The binder covers a patch of strands and loops, together with a short stretch of helix, on a cysteine-rich CPCC domain-containing protein from Pseudomonadota. It is an antibody Fv with a heavy chain (HC) and a light chain (LC). All structures and binding outcomes described here are computed, not measured.

Target sequence: MTTKKESHLPCPCCESPTIGVRGDYEICPVCGWEDDPVQSDDPTFAGGANQSSLNEARKHWQTTKTKVH

Starting design: VH: QVQLQESGPGLVKPSETLSLTCTVSGFSISSYNWHWVRQAPGKGLEWLGVIRSDGNADYNTPFTSRLTISVDTSKNQFSLKLSSVTAADTAVYYCARLSHGYGLHWGQGTLVTVSS VL: EIVLTQSPDFQSVTPKEKVTITCRASQSVRSYLHWYQQKPDQSPKLLIKHATTLQSGIPSRFSGSGSGTDFTLTINSLEAEDAATYYCQQDLTRTLTFGQGTKLEIK

The predicted pose of the binder on its target:
């Protein structure tokens, strides 16, 4: 029996399977991260869709489990 | 493929509240940020504000006292209310989805005229 | 607030000529800059995304260049249907701004 592949990709920040299309600026409903492909490619960049960089957002989420910005 | 459709009254009296709704199809509104932009006749494009699905909004500074943007996830809609309108608020109003770095995906626009 | 200043405001052009429109940002927007074409009574239409990337379905005579504060939209060999108003727009953050527009007319 073939397990069906999830249609959702992992959020770059919290890894929840919440992203339908990679890099299309979807907002993860679990952690609040907006999937900005520029910030995914440069995890140190604070700006674009999110005030925090991806690195900062990952640390915030792991520490607090509260929404990132 | 996302589609956006503006709806609401085309005529609003001065001092009253302009109210518009954008109906989204193709994607859940809770997954994106949603914008309102307007264009007065013969003028340029003016950004009004953005709403996230969680209800947090940011407004262009001149509108902070008069503008409310809200979301209704059950209807897959977001809305604009602009209070105390004058003739200067006559414009085509667009709803739009932003893909940061990839620009705006625009609705068709709806003309709202403010006149007695 | 990030101000985008376009130049020129208006240009009357001959078909087949090269046209250059500039957009200057008051502070760096990196590559978060987009170009739109708008014809009368129509929604704006995306031409160039992320400073340099041609949107699918847009003729190759359109190109974008620049980063940071200085950006250029180029139309190589202008066609009659390119008569329109052109806008730049930045989205470095969630708060957007547009340039004032550049109107191109055909001589």
């Amino acid at each position: 029996m073939t397990t069906k592949k999830e249609s959702h990709l992992p959020c770059p920040c919290c890894e929840s399977p919440t992203i339908g299309v990679r890099g299309d600026y979807e907002i993860c409903p679990v952690c609040g991260w907006e999937d900005d492909p520029v910030q995914s490619d440069d995890p140190t960049f604070a700006g674009g869709a999110n005030q925090s960089s991806l690195n900062e957002a990952r640390k915030h989420w792991q520490t607090t489990k509260t929404k990132v910005h | 493929q996302v589609q956006l459709q503006e709806s609401g009254p085309g005529l609003v009296k001065p001092s009253e509240t302009l109210s518009l709704t954008c109906t989204v199809s193709g994607f859940s509104i809770s997954s994106y940020n949603w914008h309102w932009v307007r264009q007065a006749p013969g003028k340029g494009l003016e950004w009004l504000g953005v709403i996230r699905s969680d209800g947090n909004a940011d407004y262009n500074t001149p509108f902070t006292s008069r503008l409310t943007i809200s979301v209704d996830t059950s209807k897959n809609q977001f809305s604009l209310k602009l209070s105390s309108v004058t003739a200067a608020d006559t414009a085509v109003y667009y709803c739009a989805r932003l893909s940061h770095g990839y620009g705006l995906h625009w609705g068709q626009g709806t003309l709202v005229t403010v006149s007695s | 607030e990030i101000v985008l200043t376009q130049s020129p405001d208006f240009q009357s052009v001959t078909p087949k000529e090269k046209v250059t429109i500039t957009c200057r940002a008051s502070q760096s927007v990196r590559s978060y800059l987009h170009w739109y074409q708008q014809k009368p009574d129509q929604s704006p239409k995306l031409l160039i995304k992320h400073a340099t990337t041609l949107q699918s379905g847009i003729p190759s005579r359109f190109s974008g260049s620049g980063s940071g504060t200085d950006f250029t939209l180029t139309i190589n060999s202008l066609e009659a249907e390119d008569a329109a108003t052109y806008y730049c727009q930045q989205d470095l953050t969630r708060t957007l701004t547009f340039g004032q527009g550049t109107k191109l007319e055909i001589k």

Residues are numbered sequentially along each chain, and binder residues carry the prefix HC or LC. In the starting complex, HC N33 hydrogen-bonds to target E34, while HC H100 and HC Y102 lie against target Y25. LC R30, LC Y32 and LC L92 gather around target F45, and LC R94 hydrogen-bonds to the backbone of target A49. Each candidate is made from the best design so far and compared with it.

The first candidate carries HC S99D, at a CDR-H3 serine that only grazes target Y25. The change is predicted to weaken binding, and no reliable bound arrangement emerges. Target D24 is nearby, so repulsion between the carboxylates is a plausible cause.

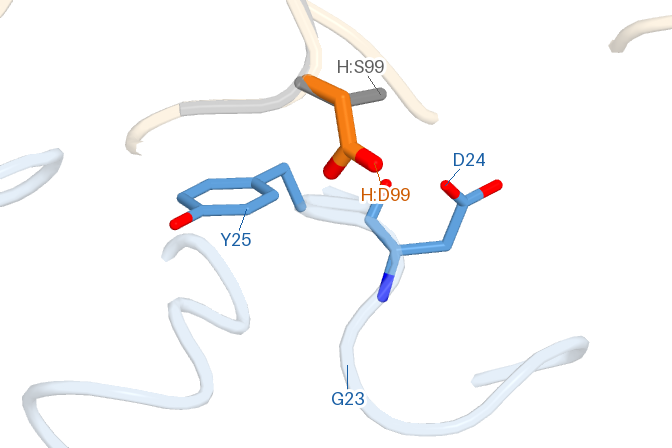
HC S99D is overlaid on the earlier pose near target G23, D24 and Y25, with the old side chain gray, the new one orange and target residues blue. The close-ups each come from a single predicted structure, whose polar contacts are dashed; some don't hold up in repeat predictions, and the text doesn't count them.

HC R97Q replaces a CDR-H3 arginine that has no persistent contact with the target. Predicted affinity after this change is reduced, and the binder's placement becomes uncertain. Direct contacts do not explain the loss. Glutamine is polar but neutral, so the change may remove a longer-range attraction to target D24.

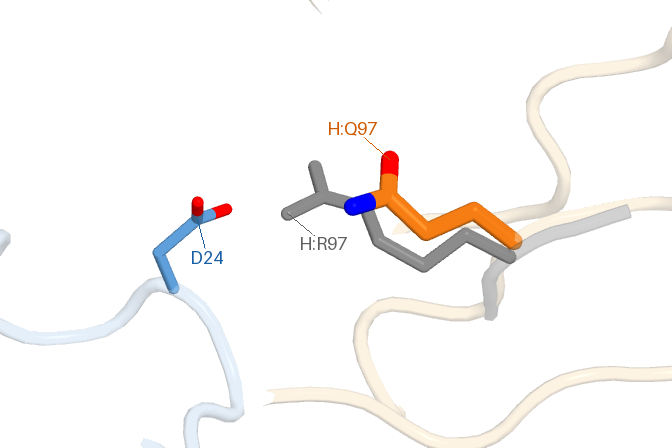
HC R97Q is overlaid on the earlier pose beside target D24.

HC S99R returns to the serine at the edge of target Y25. The binder carrying it outperforms the best design so far in modelled binding. The arginine rests against target Y25 and forms a salt bridge with target D24. Its length and positive charge probably suit a site where serine falls short and aspartate is repelled. HC S99R is carried forward.

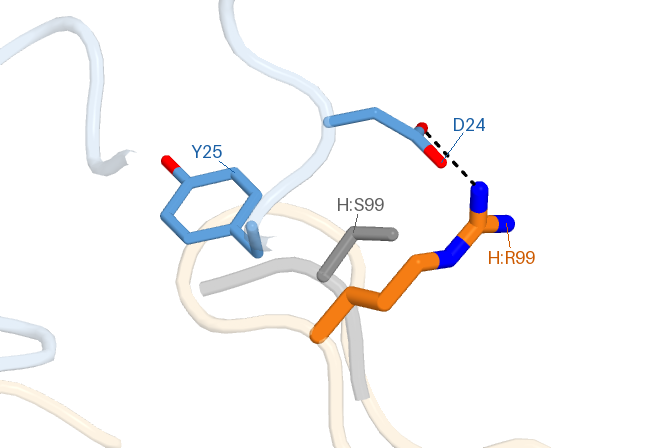
HC S99R is shown with target D24 and Y25.

In CDR-L1, LC R30I replaces an arginine that forms a salt bridge with target D42 and lies against target F45. Under this change, computed affinity goes down, and the complex has no well-defined geometry. Isoleucine offers a nonpolar surface but cannot pair with a carboxylate, which suggests that the charge matters here.

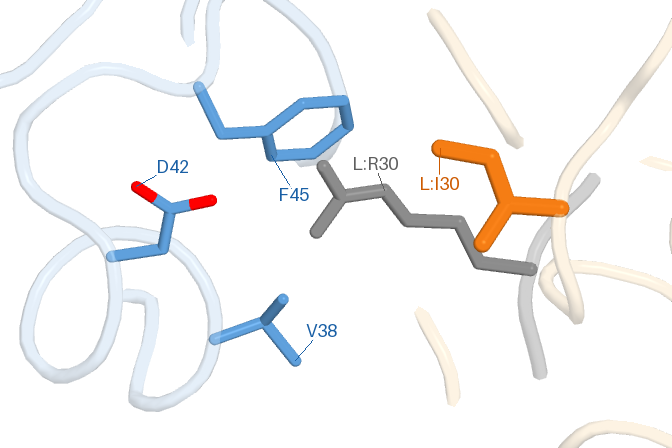
LC R30I is shown with target V38, D42 and F45.

LC R30Y puts an aromatic ring in place of the same arginine, the partner of target D42 and F45. The result is expected to be a looser binder than the best design so far. Tyrosine keeps the contact with target F45, but the salt bridge is gone. Packing against the phenyl ring is apparently not enough to make up for the ion pair.

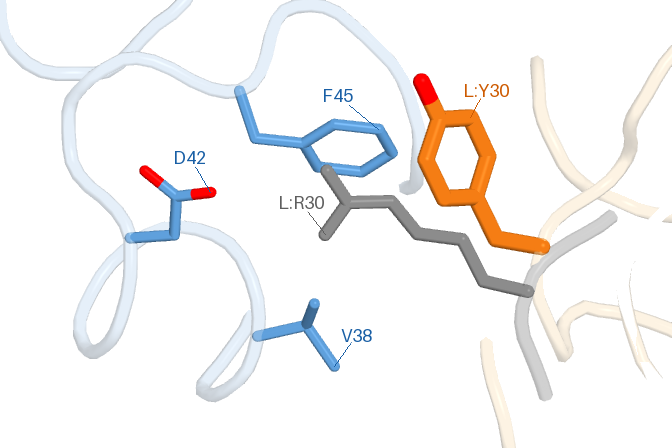
LC R30Y is shown with target V38, D42 and F45.

HC R99F exchanges the CDR-H3 arginine that pairs with target D24 and leans on target Y25. It is predicted to weaken binding greatly, and the binder cannot be placed with confidence. Phenylalanine could in principle stack on a tyrosine, but it has no charge to offer an aspartate. The advantage of arginine therefore seems to involve more than filling space.

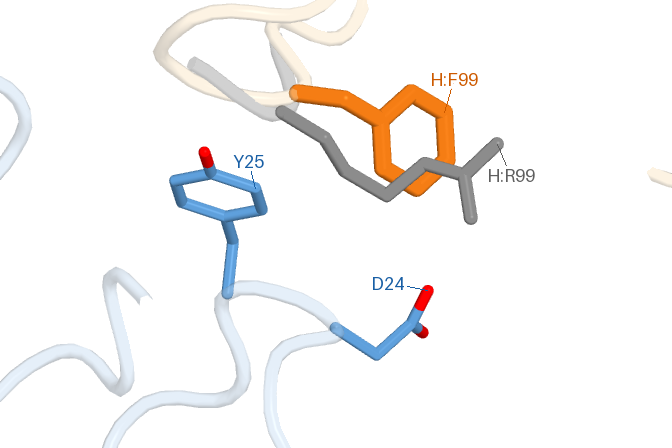
HC R99F is overlaid on the earlier pose near target D24 and Y25.

HC R52D reverses the charge of a CDR-H2 arginine that makes no consistent contact with the target. Modelled affinity afterward is sharply reduced, with no dependable pose. No lost contact accounts for this. Target E34 lies in the neighborhood, however, and the reversal may turn attraction into repulsion.

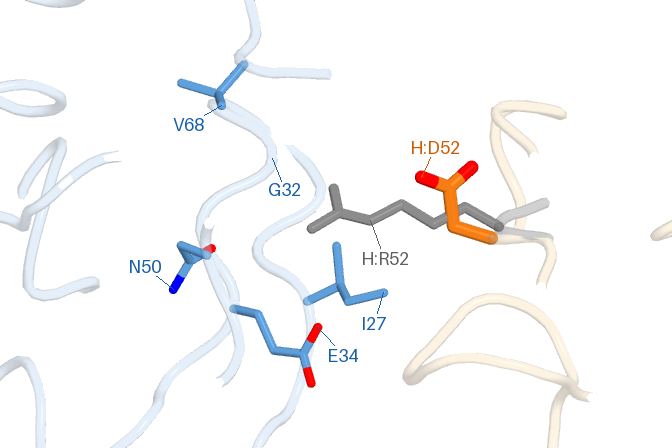
HC R52D is overlaid on the earlier pose among target I27, G32, E34, N50 and V68.

LC Y32G removes a CDR-L1 side chain that hydrogen-bonds to target D36 and fits against target V38, F45 and G48. This candidate underperforms the best design so far in predicted binding. The glycine makes no lasting contact with the target. Loss of the ring and its hydroxyl is the likely cause, and added loop flexibility may contribute.

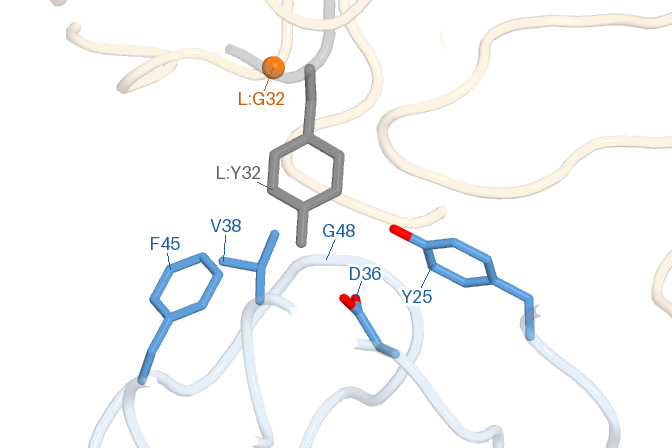
LC Y32G is shown with target Y25, D36, V38, F45 and G48.

LC R30L revisits the arginine that spans target D42 and F45. With leucine there, predicted affinity goes down, and the bound arrangement is unresolved. Leucine branches farther from the backbone than isoleucine, yet both fall short, so the missing charge is a better explanation than the position of the branch.

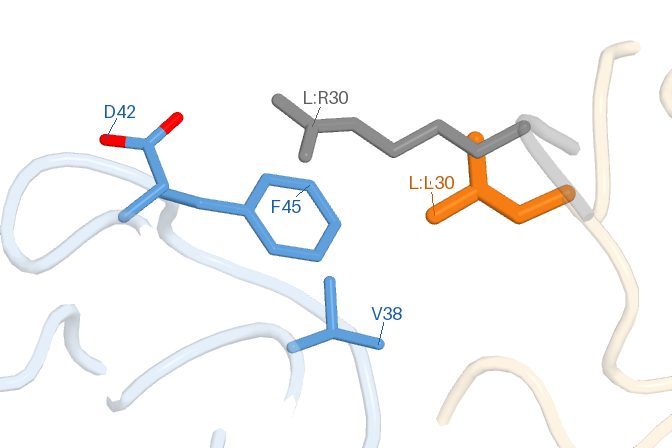
LC R30L is shown with target V38, D42 and F45.

The next change is HC H100V, in CDR-H3. The histidine sits against target Y25, G48 and A49 and has a backbone hydrogen bond with that tyrosine. The resulting Fv is computed to bind more loosely than the best design so far, and its contacts cannot be assigned reliably. Valine probably cannot reproduce the reach or the flat, polar face of the imidazole ring.

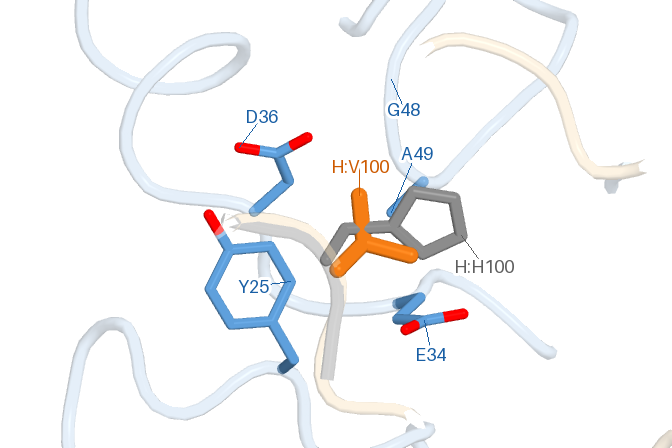
HC H100V is shown with target Y25, E34, D36, G48 and A49.

LC R30D places an acid where arginine pairs with target D42 and touches target F45. It severely weakens modelled binding and leaves no trustworthy pose. The neutral replacements give up an attraction, whereas aspartate presumably also repels target D42, which would account for the larger penalty.

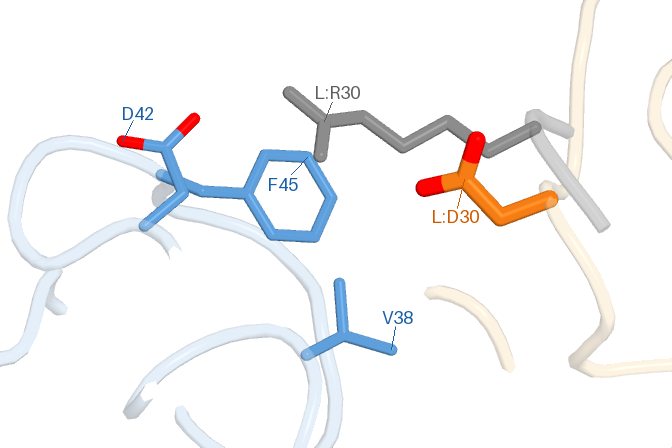
LC R30D is shown with target V38, D42 and F45.

HC H100I substitutes a larger aliphatic residue than valine for the histidine that meets target Y25, G48 and A49. Computed affinity after the change is greatly reduced, and no clear binding mode is found. Extra hydrophobic bulk does not appear to stand in for the ring. Both isoleucine and valine branch at the beta carbon, a shape that may fit this part of the loop poorly.

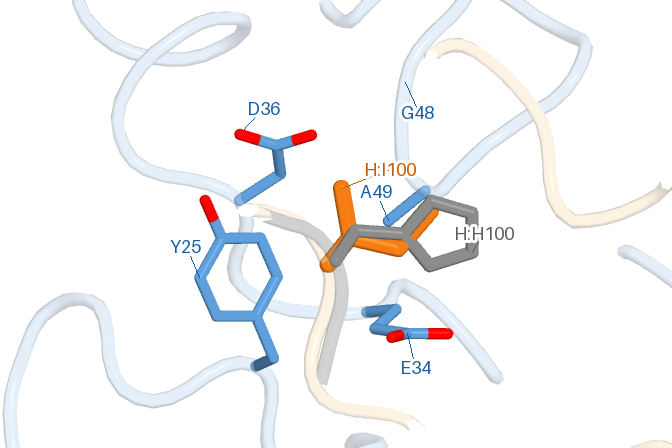
HC H100I is overlaid on the earlier pose near target Y25, E34, D36, G48 and A49.

HC L98R alters a CDR-H3 leucine that has no stable contact with the target. Under this change, predicted affinity goes up. The new arginine lies against target Y25, and the binder shifts on the target. HC R97 gains a salt bridge with target D24, HC H100 gains a backbone hydrogen bond to the same residue, and LC R94 makes a main-chain hydrogen bond with target G48. Meanwhile, HC R99 loses its contacts with target D24 and Y25, and HC H100 no longer packs against that tyrosine. The benefit may come from the whole rearrangement, helped by more positive charge near an acidic surface. HC L98R is kept alongside HC S99R.

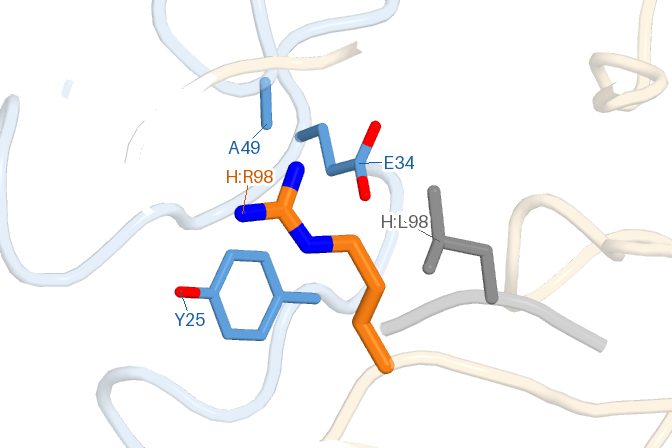
HC L98R is shown with target Y25, E34 and A49.

In CDR-L3, LC T93H replaces a threonine that just brushes target G47 and G48. This candidate is predicted to bind about as tightly as the best design so far. The histidine nestles against target G47 and hydrogen-bonds to its backbone, but these contacts may only repay the cost of stripping water from the polar groups. The threonine is retained.

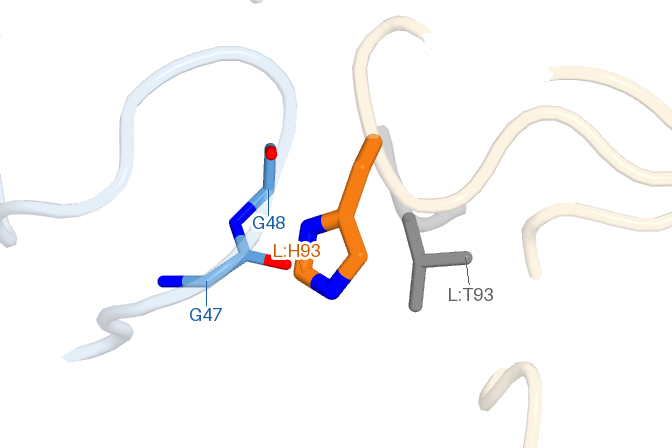
LC T93H is shown with target G47 and G48.

HC N33R lengthens a CDR-H1 residue that touches target E34 and hydrogen-bonds to it. The change strengthens computed binding. Arginine stays against the glutamate, now forming a salt bridge, and reaches the backbone of target A49 with a hydrogen bond. Elsewhere, HC R52 meets target H69, LC R30 meets target V38, and HC R99 recovers its salt bridge with target D24. Giving the glutamate a charged partner probably helps, although the other contacts may share in the gain. HC N33R is carried forward.

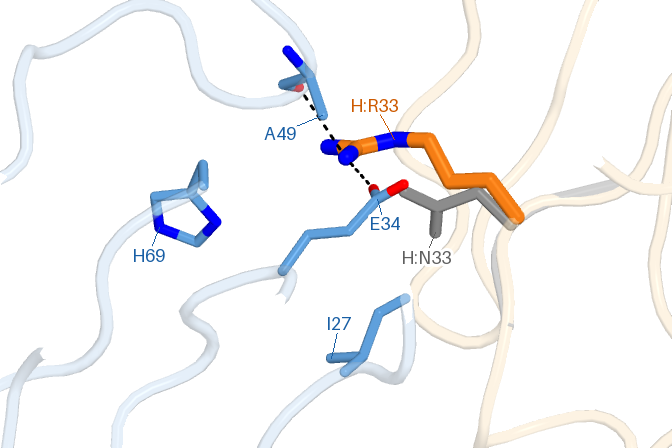
HC N33R is shown with target I27, E34, A49 and H69.

HC R99E reverses the charge of the CDR-H3 arginine that is once again paired with target D24. Predicted affinity is much reduced. The glutamate finds no regular partner on the target. HC R33 loses its hydrogen bond to target A49, HC R52 its packing against target H69, and HC H100 its packing against target P37. Hydrogen bonds appear from HC Y32 and HC H100 to target D24 and from LC Y32 to target D36, but they evidently do not compensate. As with aspartate at this position, repulsion from target D24 is a likely cause, and the arginine stays.

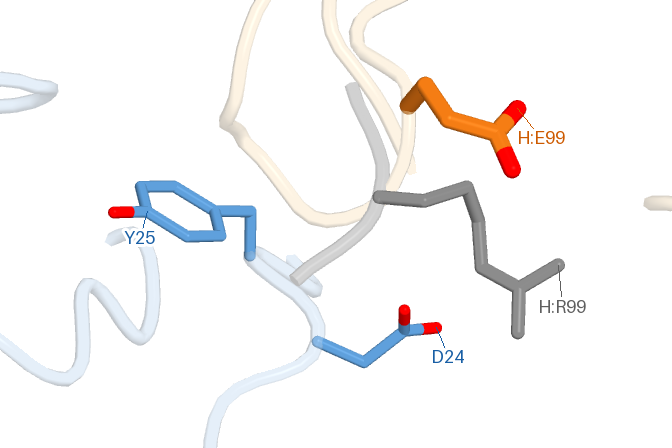
HC R99E is shown with target D24 and Y25.

The best design overall carries HC N33R + HC L98R + HC S99R. It is predicted to bind far better than the starting design, and its interface is modelled with confidence.

Final design: VH: QVQLQESGPGLVKPSETLSLTCTVSGFSISSYRWHWVRQAPGKGLEWLGVIRSDGNADYNTPFTSRLTISVDTSKNQFSLKLSSVTAADTAVYYCARRRHGYGLHWGQGTLVTVSS VL: EIVLTQSPDFQSVTPKEKVTITCRASQSVRSYLHWYQQKPDQSPKLLIKHATTLQSGIPSRFSGSGSGTDFTLTINSLEAEDAATYYCQQDLTRTLTFGQGTKLEIK

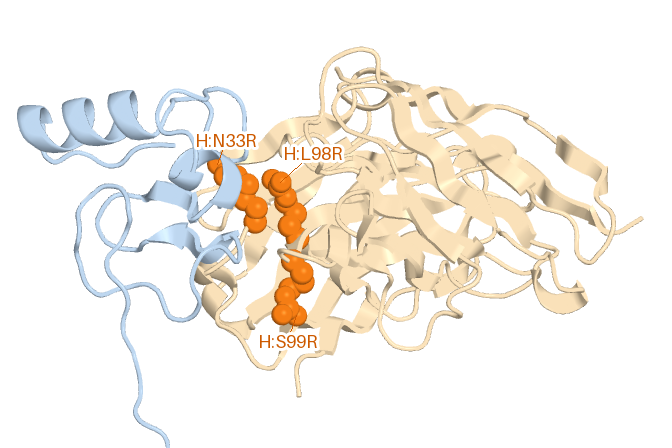
The whole final complex shows the target in pale blue and the binder in pale orange, with side chains that differ from the start as orange spheres.

The predictions favor a binder that meets this target's acidic residues with long, positively charged side chains while covering its exposed aromatic rings. Arginines at HC 97 and HC 99 pair with target D24, arginine at HC 33 with target E34, and arginine at LC 30 with target D42. HC R98 covers target Y25. HC R52, initially without a firm partner, ends up against target I27 and H69, with hydrogen bonds to that histidine and to the backbone of target G32 and V68.

Rings are favored at HC 100 and LC 32, where in the final complex histidine contacts target P37 and tyrosine contacts target V38. LC L92 covers target V38 and F45, and LC R94 holds the backbone of target A49, although no candidate tests either position.

The predictions argue most strongly against acidic residues at HC 52, HC 99 and LC 30, phenylalanine at HC 99 and isoleucine at HC 100. They also disfavor valine at HC 100, glycine at LC 32 and the neutral replacements tried at HC 97 and LC 30. An added contact, as at LC 93, need not improve modelled binding. The gains here come with arginine placed near the target's carboxylates, where its long side chain can also lie against the surface.